# Designing a small binder for a TubC docking domain protein

How does a small protein grip a surface that mixes arginines, hydrophobic side chains and exposed backbone? Charged groups need water or a partner, greasy ones favor burial, and backbone hydrogen bonds demand close alignment. Here the target is a TubC N-terminal docking domain-containing protein from Sphaerotilaceae, and the binder has 77 residues.

Target sequence: MGAPELLHHLRGAGLVLTLTPAGGLHVAPRTALTDDHRAAIRTERDALVLALQAEAQDPPSRRSSNPLMTPEQGDECHAGGWDDAELSAFTAREARFIRMGRVADAEHLAERLTLRDRQRDDRRLCLECAALADNRRCLVALSGRLAGADRRIEPVQTILQRCPGFMRASGLA

Starting binder: NLSLKQQKILTELFEKYINEKFKDKSNVSGIPTKLKAAIDDGETQYFWRATYNYDGIEEEDYYIFKDGRFVEFDLDQ

In silico complex, binder last:
Amino acid sequence: MGAPELLHHLRGAGLVLTLTPAGGLHVAPRTALTDDHRAAIRTERDALVLALQAEAQDPPSRRSSNPLMTPEQGDECHAGGWDDAELSAFTAREARFIRMGRVADAEHLAERLTLRDRQRDDRRLCLECAALADNRRCLVALSGRLAGADRRIEPVQTILQRCPGFMRASGLA
Amino acid sequence: NLSLKQQKILTELFEKYINEKFKDKSNVSGIPTKLKAAIDDGETQYFWRATYNYDGIEEEDYYIFKDGRFVEFDLDQ
């Protein structure tokens, strides 16, 4: 199995592959990762890295902004397409997450948030929050304005939560 | 909320737990750990992240402390 076919297969199994700052591979979630996956990734490691680098230079999600056009990620959510408001929100979220250095999983995260919106779920990611600083700290917590939190809290950026200090980042829905 | 002392104690226990869990895995190198958190409805939920390197593949898991033990937590639920 070649690297593009393997990458498609792994994403179909629910895995997200990203490049580390050291040039290696980060794979999540661990609960979906089997030993057969590890052996295949090990065999195709260099080709997978090159494929991910190429995607980082020309992210395919910008050209293919329909989340229903990624069926290789597993279960279909719904047959209906996205409306203009959903596409706009997705695009703005993906662009922000890319600017924050999450090139390889920005599309997946933005798709999660589209599903969240369709479900009327009012939870937010710290990635959506204006208070998330470049050093992975929360500015609201650092200022002592986040009740119940240590000032030096390091948030899990990708967990949906109801944070009382949430401030929607500029340009997001 | 956990006190700073409780956070330190649990983080040290987590390091022992993770090192014991992987002590017989010769293809695992370095297991950095990190305490992280989220705020939900004014309450802090604490997470312990372990980062694993399996033969050049970096993986990470998140854990919570529940009922006296560390339990894996799926961030993508």
């Amino acid at each position: 199995m070649g690297a593009p076919e393997l990458l498609h297969h792994l994403r179909g199994a629910g895995l997200v592959l990203t490049l580390t700052p050291a040039g290696g591979l980060h794979v999540a979630p661990r609960t979906a990762l089997t030993d057969d996956h590890r052996a295949a990734i090990r065999t195709e490691r260099d080709a997978l890295v090159l494929a991910l680098q190429a995607e980082a230079q020309d992210p395919p999600s910008r050209r293919s902004s329909n989340p229903l056009m990624t069926p290789e990620q597993g279960d279909e959510c719904h047959a209906g397409g996205w409306d203009d408001a959903e596409l706009s929100a997705f695009t703005a979220r993906e662009a922000r997450f890319i600017r924050m250095g999450r090139v390889a999983d920005a599309e997946h995260l933005a798709e999660r948030l589209t599903l969240r919106d369709r479900q009327r779920d009012d939870r937010r990611l710290c990635l959506e929050c204006a208070a998330l600083a470049d050093n992975r700290r929360c500015l609201v917590a650092l200022s002592g304005r986040l009740a119940g939190a240590d000032r030096r809290i390091e948030p899990v950026q990708t967990i949906l939560q109801r944070c009382p200090g949430f401030m929607r980042a500029s340009g997001l829905a | 909320n956990l006190s700073l002392k409780q956070q330190k104690i649990l983080t040290e226990l987590f390091e022992k737990y993770i090192n014991e869990k992987f002590k017989d895995k010769s293809n695992v190198s370095g297991i950095p750990t990190k305490l992280k958190a989220a705020i939900d409805d004014g309450e802090t939920q604490y997470f312990w992240r372990a980062t694993y390197n399996y033969d050049g593949i970096e993986e990470e898991d998140y854990y919570i402390f529940k009922d006296g033990r560390f339990v894996e937590f799926d961030l993508d639920q």

All structures and effects below are a model's predictions, unverified by experiment. Every mutation is in the binder, and each step is compared with the working design, the best so far.

## The first strand and its surroundings

Q: Step 1 makes K34A and A37G. Lys34 forms a salt bridge with target Glu154, while Ala37 touches target Ile153 and pairs its backbone with target Glu154 and Val156. What follows?

A: Predicted binding is far weaker, and the variant is dropped. The model cannot place it reliably. Losing the salt bridge could be responsible, as could glycine loosening the strand.

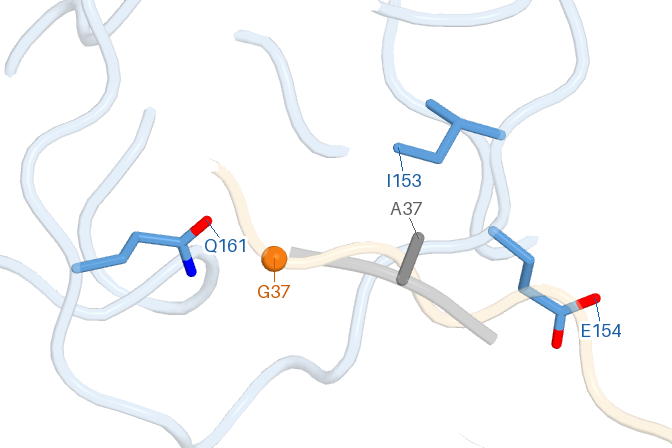
A37G overlaid on the earlier pose near target Ile153, Glu154 and Gln161, with the old side chain gray, the new orange and target residues blue. Only one of the repeated predictions is pictured each time, with dashes for its possible hydrogen bonds; the text counts only contacts that most of the models share.

Q: Step 2 combines Q7N and K36L. Gln7 has no lasting target contact, whereas Lys36 bridges to target Glu154 and rests on target Val156. How does the pair fare?

A: It is a better predicted binder and becomes the working design. Leu36 lies against target Glu154 and Val156, and Asn7 makes no steady contact. Hydrophobic packing may be worth more here than the salt bridge, though either mutation could contribute.

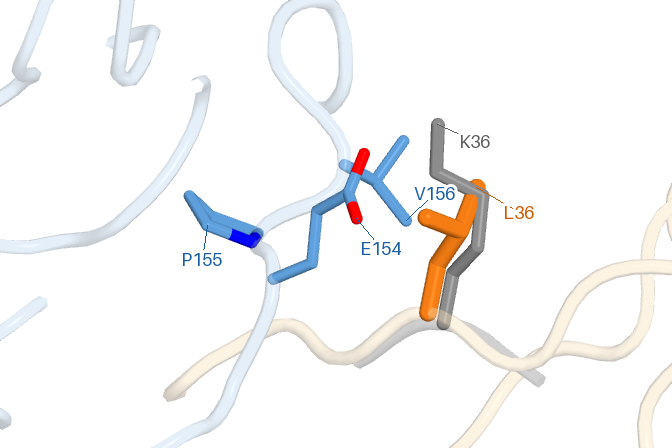
K36L beside target Glu154, Pro155 and Val156.

Q: Step 3 tries E58A and L75I. Glu58 touches target Thr20 and His26 and pairs with the backbone of target Leu25 and Val27. Leu75 contacts target Arg112, Val156 and Ile159. What changes?

A: Predicted binding is about the same, so neither is kept. Ala58 retains the backbone pairing and the His26 contact, suggesting that the glutamate matters little. Ile75 touches only target Ile159.

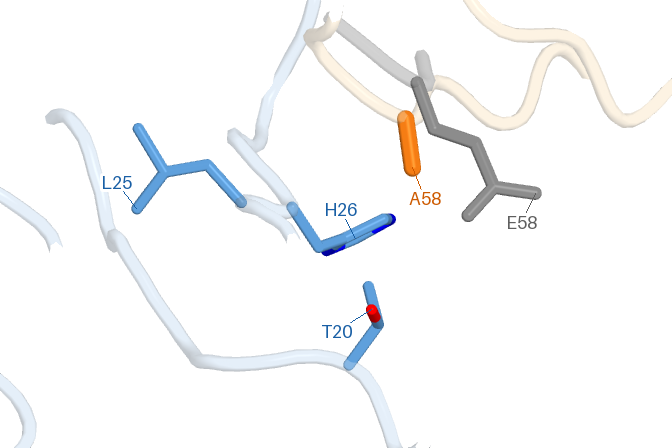
E58A beside target Thr20, Leu25 and His26.

Q: Step 4 introduces A37R and E60Y. Ala37 sits against target Ile153, and Glu60 against target His26. What do larger side chains do?

A: The variant comes out far behind in the prediction and is discarded. With no dependable bound arrangement, the cause is uncertain. Arginine may be a poor fit beside hydrophobic Ile153, but Tyr60 could also be at fault.

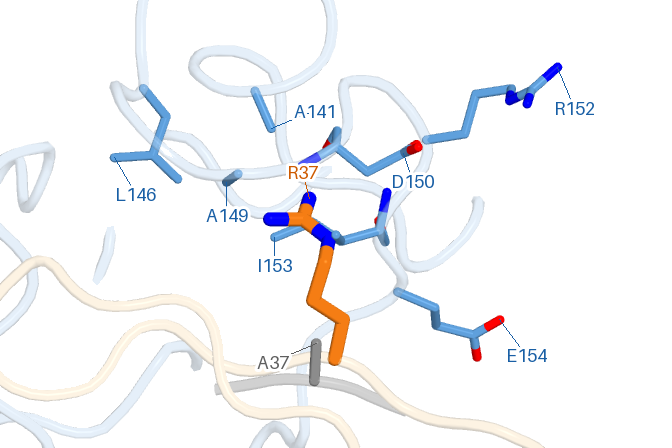
A37R overlaid on the earlier pose near target Leu146, Ala149, Arg152 and Ile153.

Q: Step 5 is I39T. Ile39 nestles among target Leu146, Ile153, Cys163 and Pro164, and its backbone bonds to target Gln161. How does threonine compare?

A: It is predicted to impair binding, so isoleucine stays. Thr39 gains a backbone hydrogen bond with target Cys163 but loses contact with Ile153. A smaller, more polar side chain probably fills this hydrophobic patch less well.

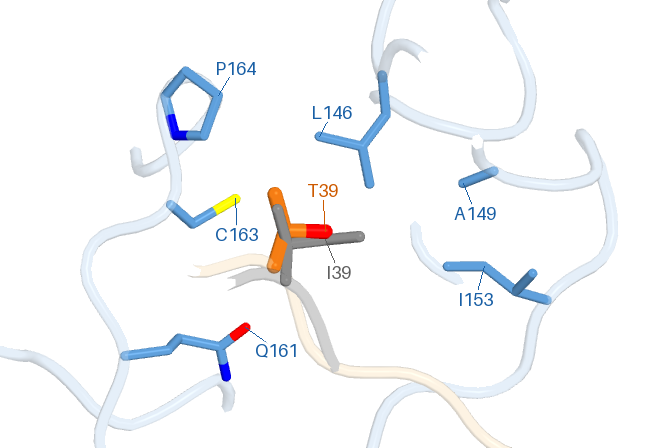
I39T among target Leu146, Ile153, Cys163 and Pro164.

## Loops and strand edges

Q: Step 6 pairs N27Y with F73M. Asn27 only grazes target Arg42, and Phe73 leans on target Ile159. What is the effect?

A: The prediction hardly moves, and the working design stands. Neither new residue holds a target contact, so the phenylalanine contact seems dispensable in this setting.

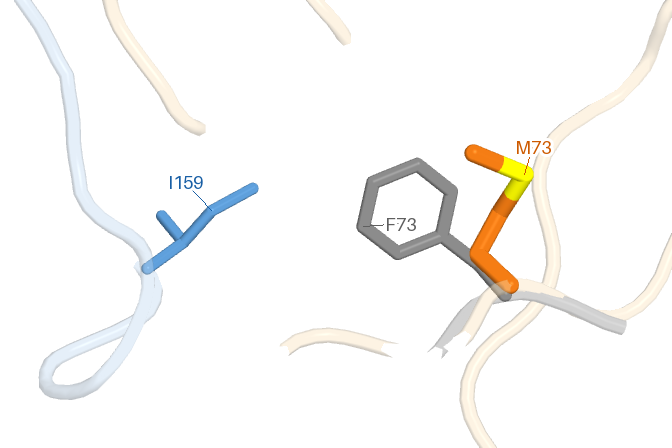
F73M near target Ile159.

Q: Step 7 makes L36R and D74L. Leu36 covers target Glu154 and Val156, while Asp74 brushes target Thr31. How does the complex respond?

A: The pair is predicted to destabilize it greatly and is rejected. No trustworthy pose emerges. Arginine may spoil the leucine's packing, but the starting design accommodates lysine here, so charge alone is an incomplete explanation. Leu74 may share the blame.

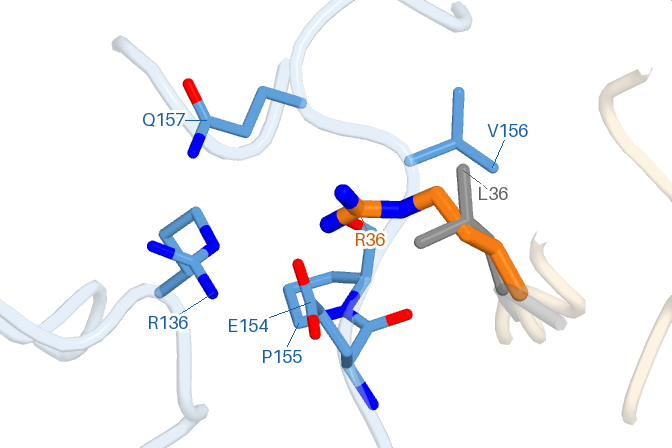
L36R overlaid on the earlier pose near target Arg136, Glu154 and Val156.

Q: Step 8 is D40N. Asp40 hydrogen-bonds to the backbone of target Arg162. Does its charge matter?

A: Predicted binding is essentially unchanged, and Asp40 stays. Asparagine makes the same bond, which apparently needs no negative charge.

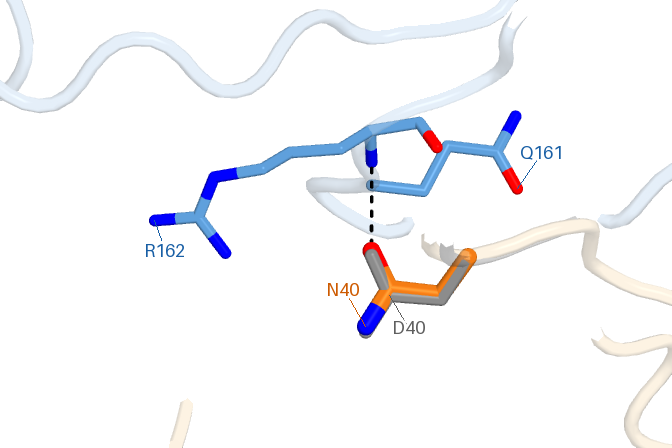
D40N beside target Gln161 and Arg162.

Q: Step 9 is N1F. Asn1 now just skims target Gly148. What does an aromatic ring do here?

A: The variant comes out level in the prediction and is not kept. Phe1 finds no lasting partner, perhaps because the chain end is mobile.

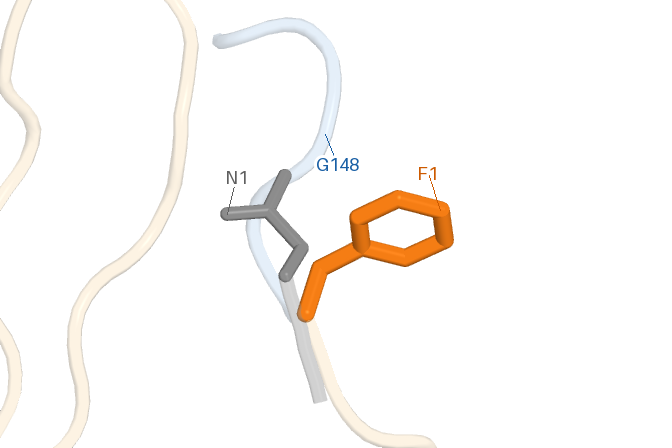
N1F near target Gly148.

Q: Step 10 combines E58I and E59Y. Glu58 lies along target Thr20 and Leu25 to Val27. Glu59 bridges to target Arg30 and Arg38 and touches target Leu33. What happens without these acids?

A: Predicted binding is similar, so both glutamates remain. Ile58 makes only glancing contact, while Tyr59 rests on target Leu33 and Arg38. New packing might offset the lost bonds, or those bonds may contribute little.

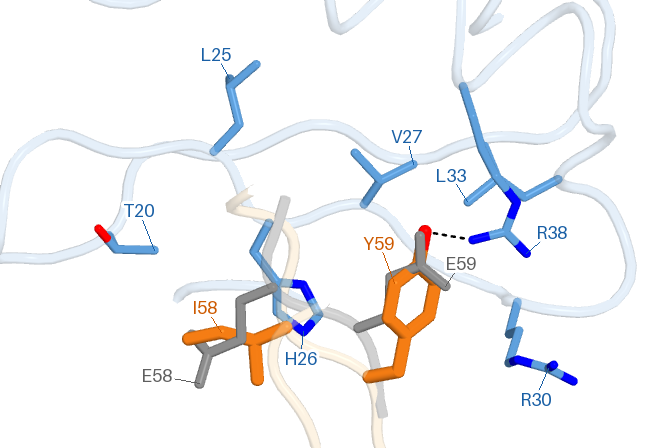
E58I and E59Y near target Leu25, His26, Val27, Arg30, Leu33 and Arg38.

## Around the target's long loop and arginines

Q: Step 11 brings P32K and A37Y. Pro32 has no steady partner. Ala37 touches target Ile153 and pairs with the backbone of target Glu154 and Val156. What results?

A: Predicted binding is stronger, and both mutations enter the working design. Tyr37 keeps the backbone pairing and spreads across target Ala149, Ile153, Glu154 and Pro155, while Lys32 stays clear of the target. The ring plausibly covers surface that alanine cannot reach, although its effect is not isolated.

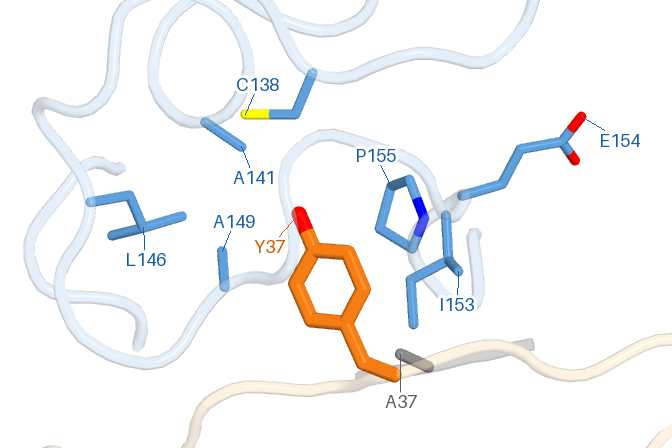
A37Y among target Ala149, Ile153, Glu154 and Pro155.

Q: Step 12 is E59S. Glu59 forms salt bridges with target Arg30 and Arg38. How does serine do?

A: It makes no clear difference to predicted binding and is set aside. Ser59 scarcely reaches Arg30. Together with the tyrosine variant, this suggests that the bridges add little, perhaps because water competes for the charges.

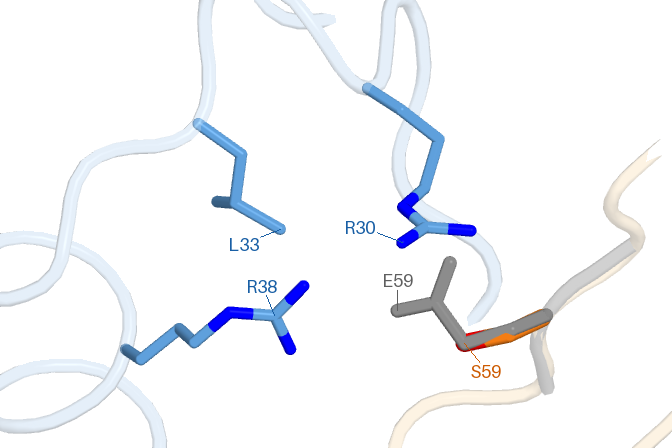
E59S near target Arg30, Leu33 and Arg38.

Q: Step 13 is D41R. Asp41 meets target Arg162 through backbone pairing, packing and a salt bridge. What does reversing the charge do?

A: The two designs are about even in the prediction, and Asp41 stays. Arg41 puts like charges close together but preserves the backbone pairing and packing, which probably matter more.

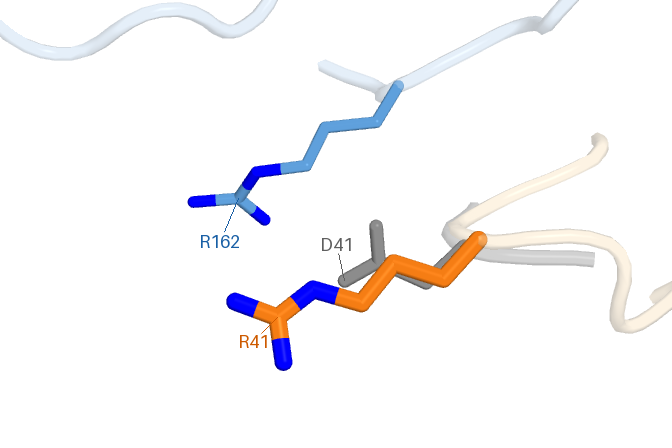
D41R beside target Arg162.

Q: Step 14 is L75N. Leu75 lies against target Val156 and Ile159, and its backbone bonds to target Arg112. How does a polar residue fare?

A: It is predicted to improve binding and joins the working design. Asn75 gives up the hydrophobic contacts, keeps the Arg112 bond and adds a hydrogen bond to the backbone of target Thr158. Elsewhere, binder Tyr37 and Tyr46 gain contact with target Asp150. The new bond, which neither leucine nor isoleucine side chains can form, may explain the gain.

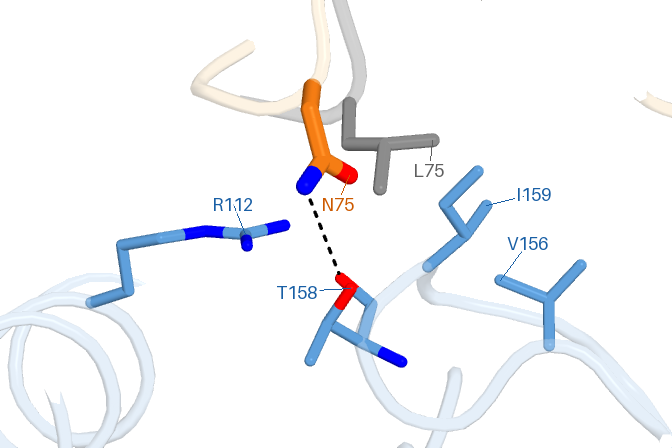
L75N near target Arg112, Val156, Thr158 and Ile159.

## The binder's helix

Q: Step 15 makes N7Q and F73H. Asn7 now lightly touches target Asp150, and Phe73 rests on target Ile159. What is the outcome?

A: This is a poorer predicted binder and is not kept. Gln7 has no steady contact, and His73 only brushes Ile159. Binder Leu4 and Leu35 also lose target Arg152 and Ile153, respectively. Since the Met73 variant loses the Ile159 contact without a clear penalty, suspicion leans toward Gln7.

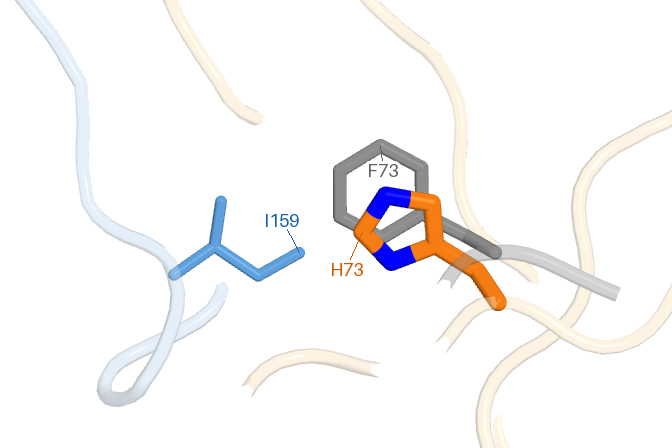
F73H near target Ile159.

Q: Step 16 couples N7Q with E12S. Asn7 grazes target Asp150, while Glu12 has no steady target contact. How does this compare?

A: Predicted binding is much weaker, and the working design stands. Neither new residue engages the target, and the Leu4 and Leu35 contacts again disappear. Serine could weaken the helix, but the contacts do not explain so large a drop.

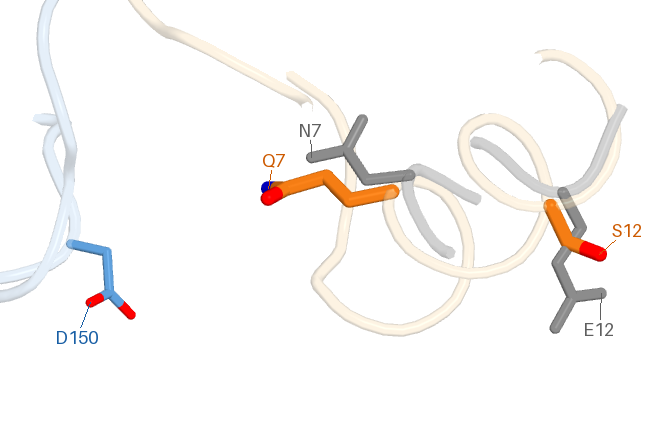
N7Q and E12S with target Asp150.

Q: Step 17 couples N7Q with E15I. Asn7 sits at the edge of target Asp150, and Glu15 holds no target contact. What does the model give?

A: The variant falls far behind in the prediction and is dropped. Gln7 and Ile15 find no steady partner, and binder Leu4 and Leu35 lose the same contacts. N7Q is common to these setbacks, suggesting that asparagine helps seat the helix, although it is never tested alone.

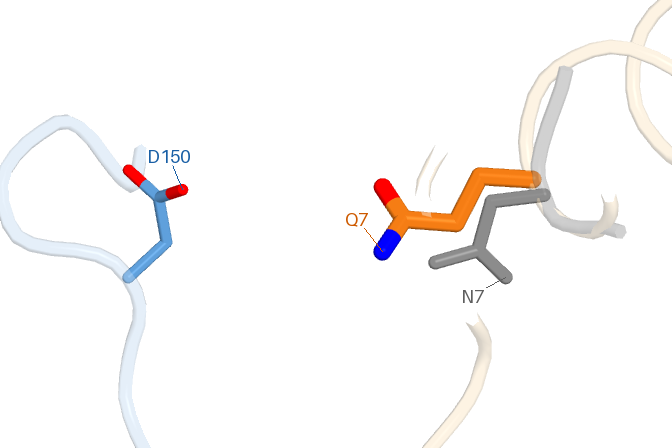
N7Q near target Asp150.

## What this target wants

The best design carries Q7N, P32K, K36L, A37Y and L75N. It is a far better predicted binder than the start, with a confidently modelled interface.

Final binder: NLSLKQNKILTELFEKYINEKFKDKSNVSGIKTKLLYAIDDGETQYFWRATYNYDGIEEEDYYIFKDGRFVEFDNDQ

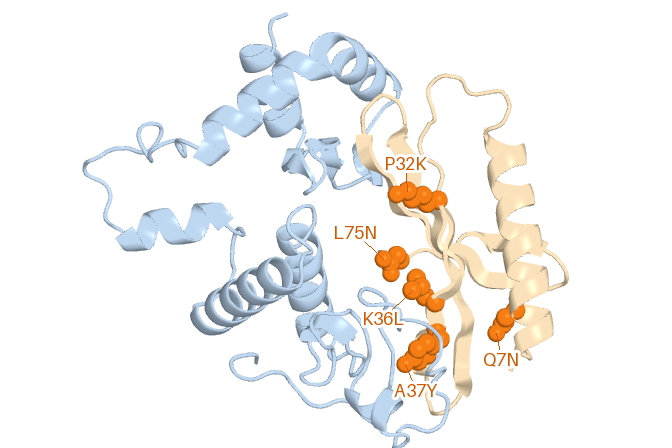
The final complex, with the target pale blue, the binder pale orange and side chains that differ from the start as orange spheres.

The predictions favor an interface built on binder positions 36 to 41, with backbone bonds to target Glu154, Val156, Gln161 and Arg162. They prefer hydrophobic isoleucine at 39 and asparagine at 75, where it can bond to the backbone of target Thr158. Leucine at 36, tyrosine at 37 and asparagine at 7 also appear favored, though that evidence comes from paired mutations.

Charge at binder positions 40, 41, 58 and 59 seems negotiable, even near the target's arginines. The predictions argue against threonine at 39 and, less certainly, against arginine at 36 or 37, glycine at 37 and a return to glutamine at 7.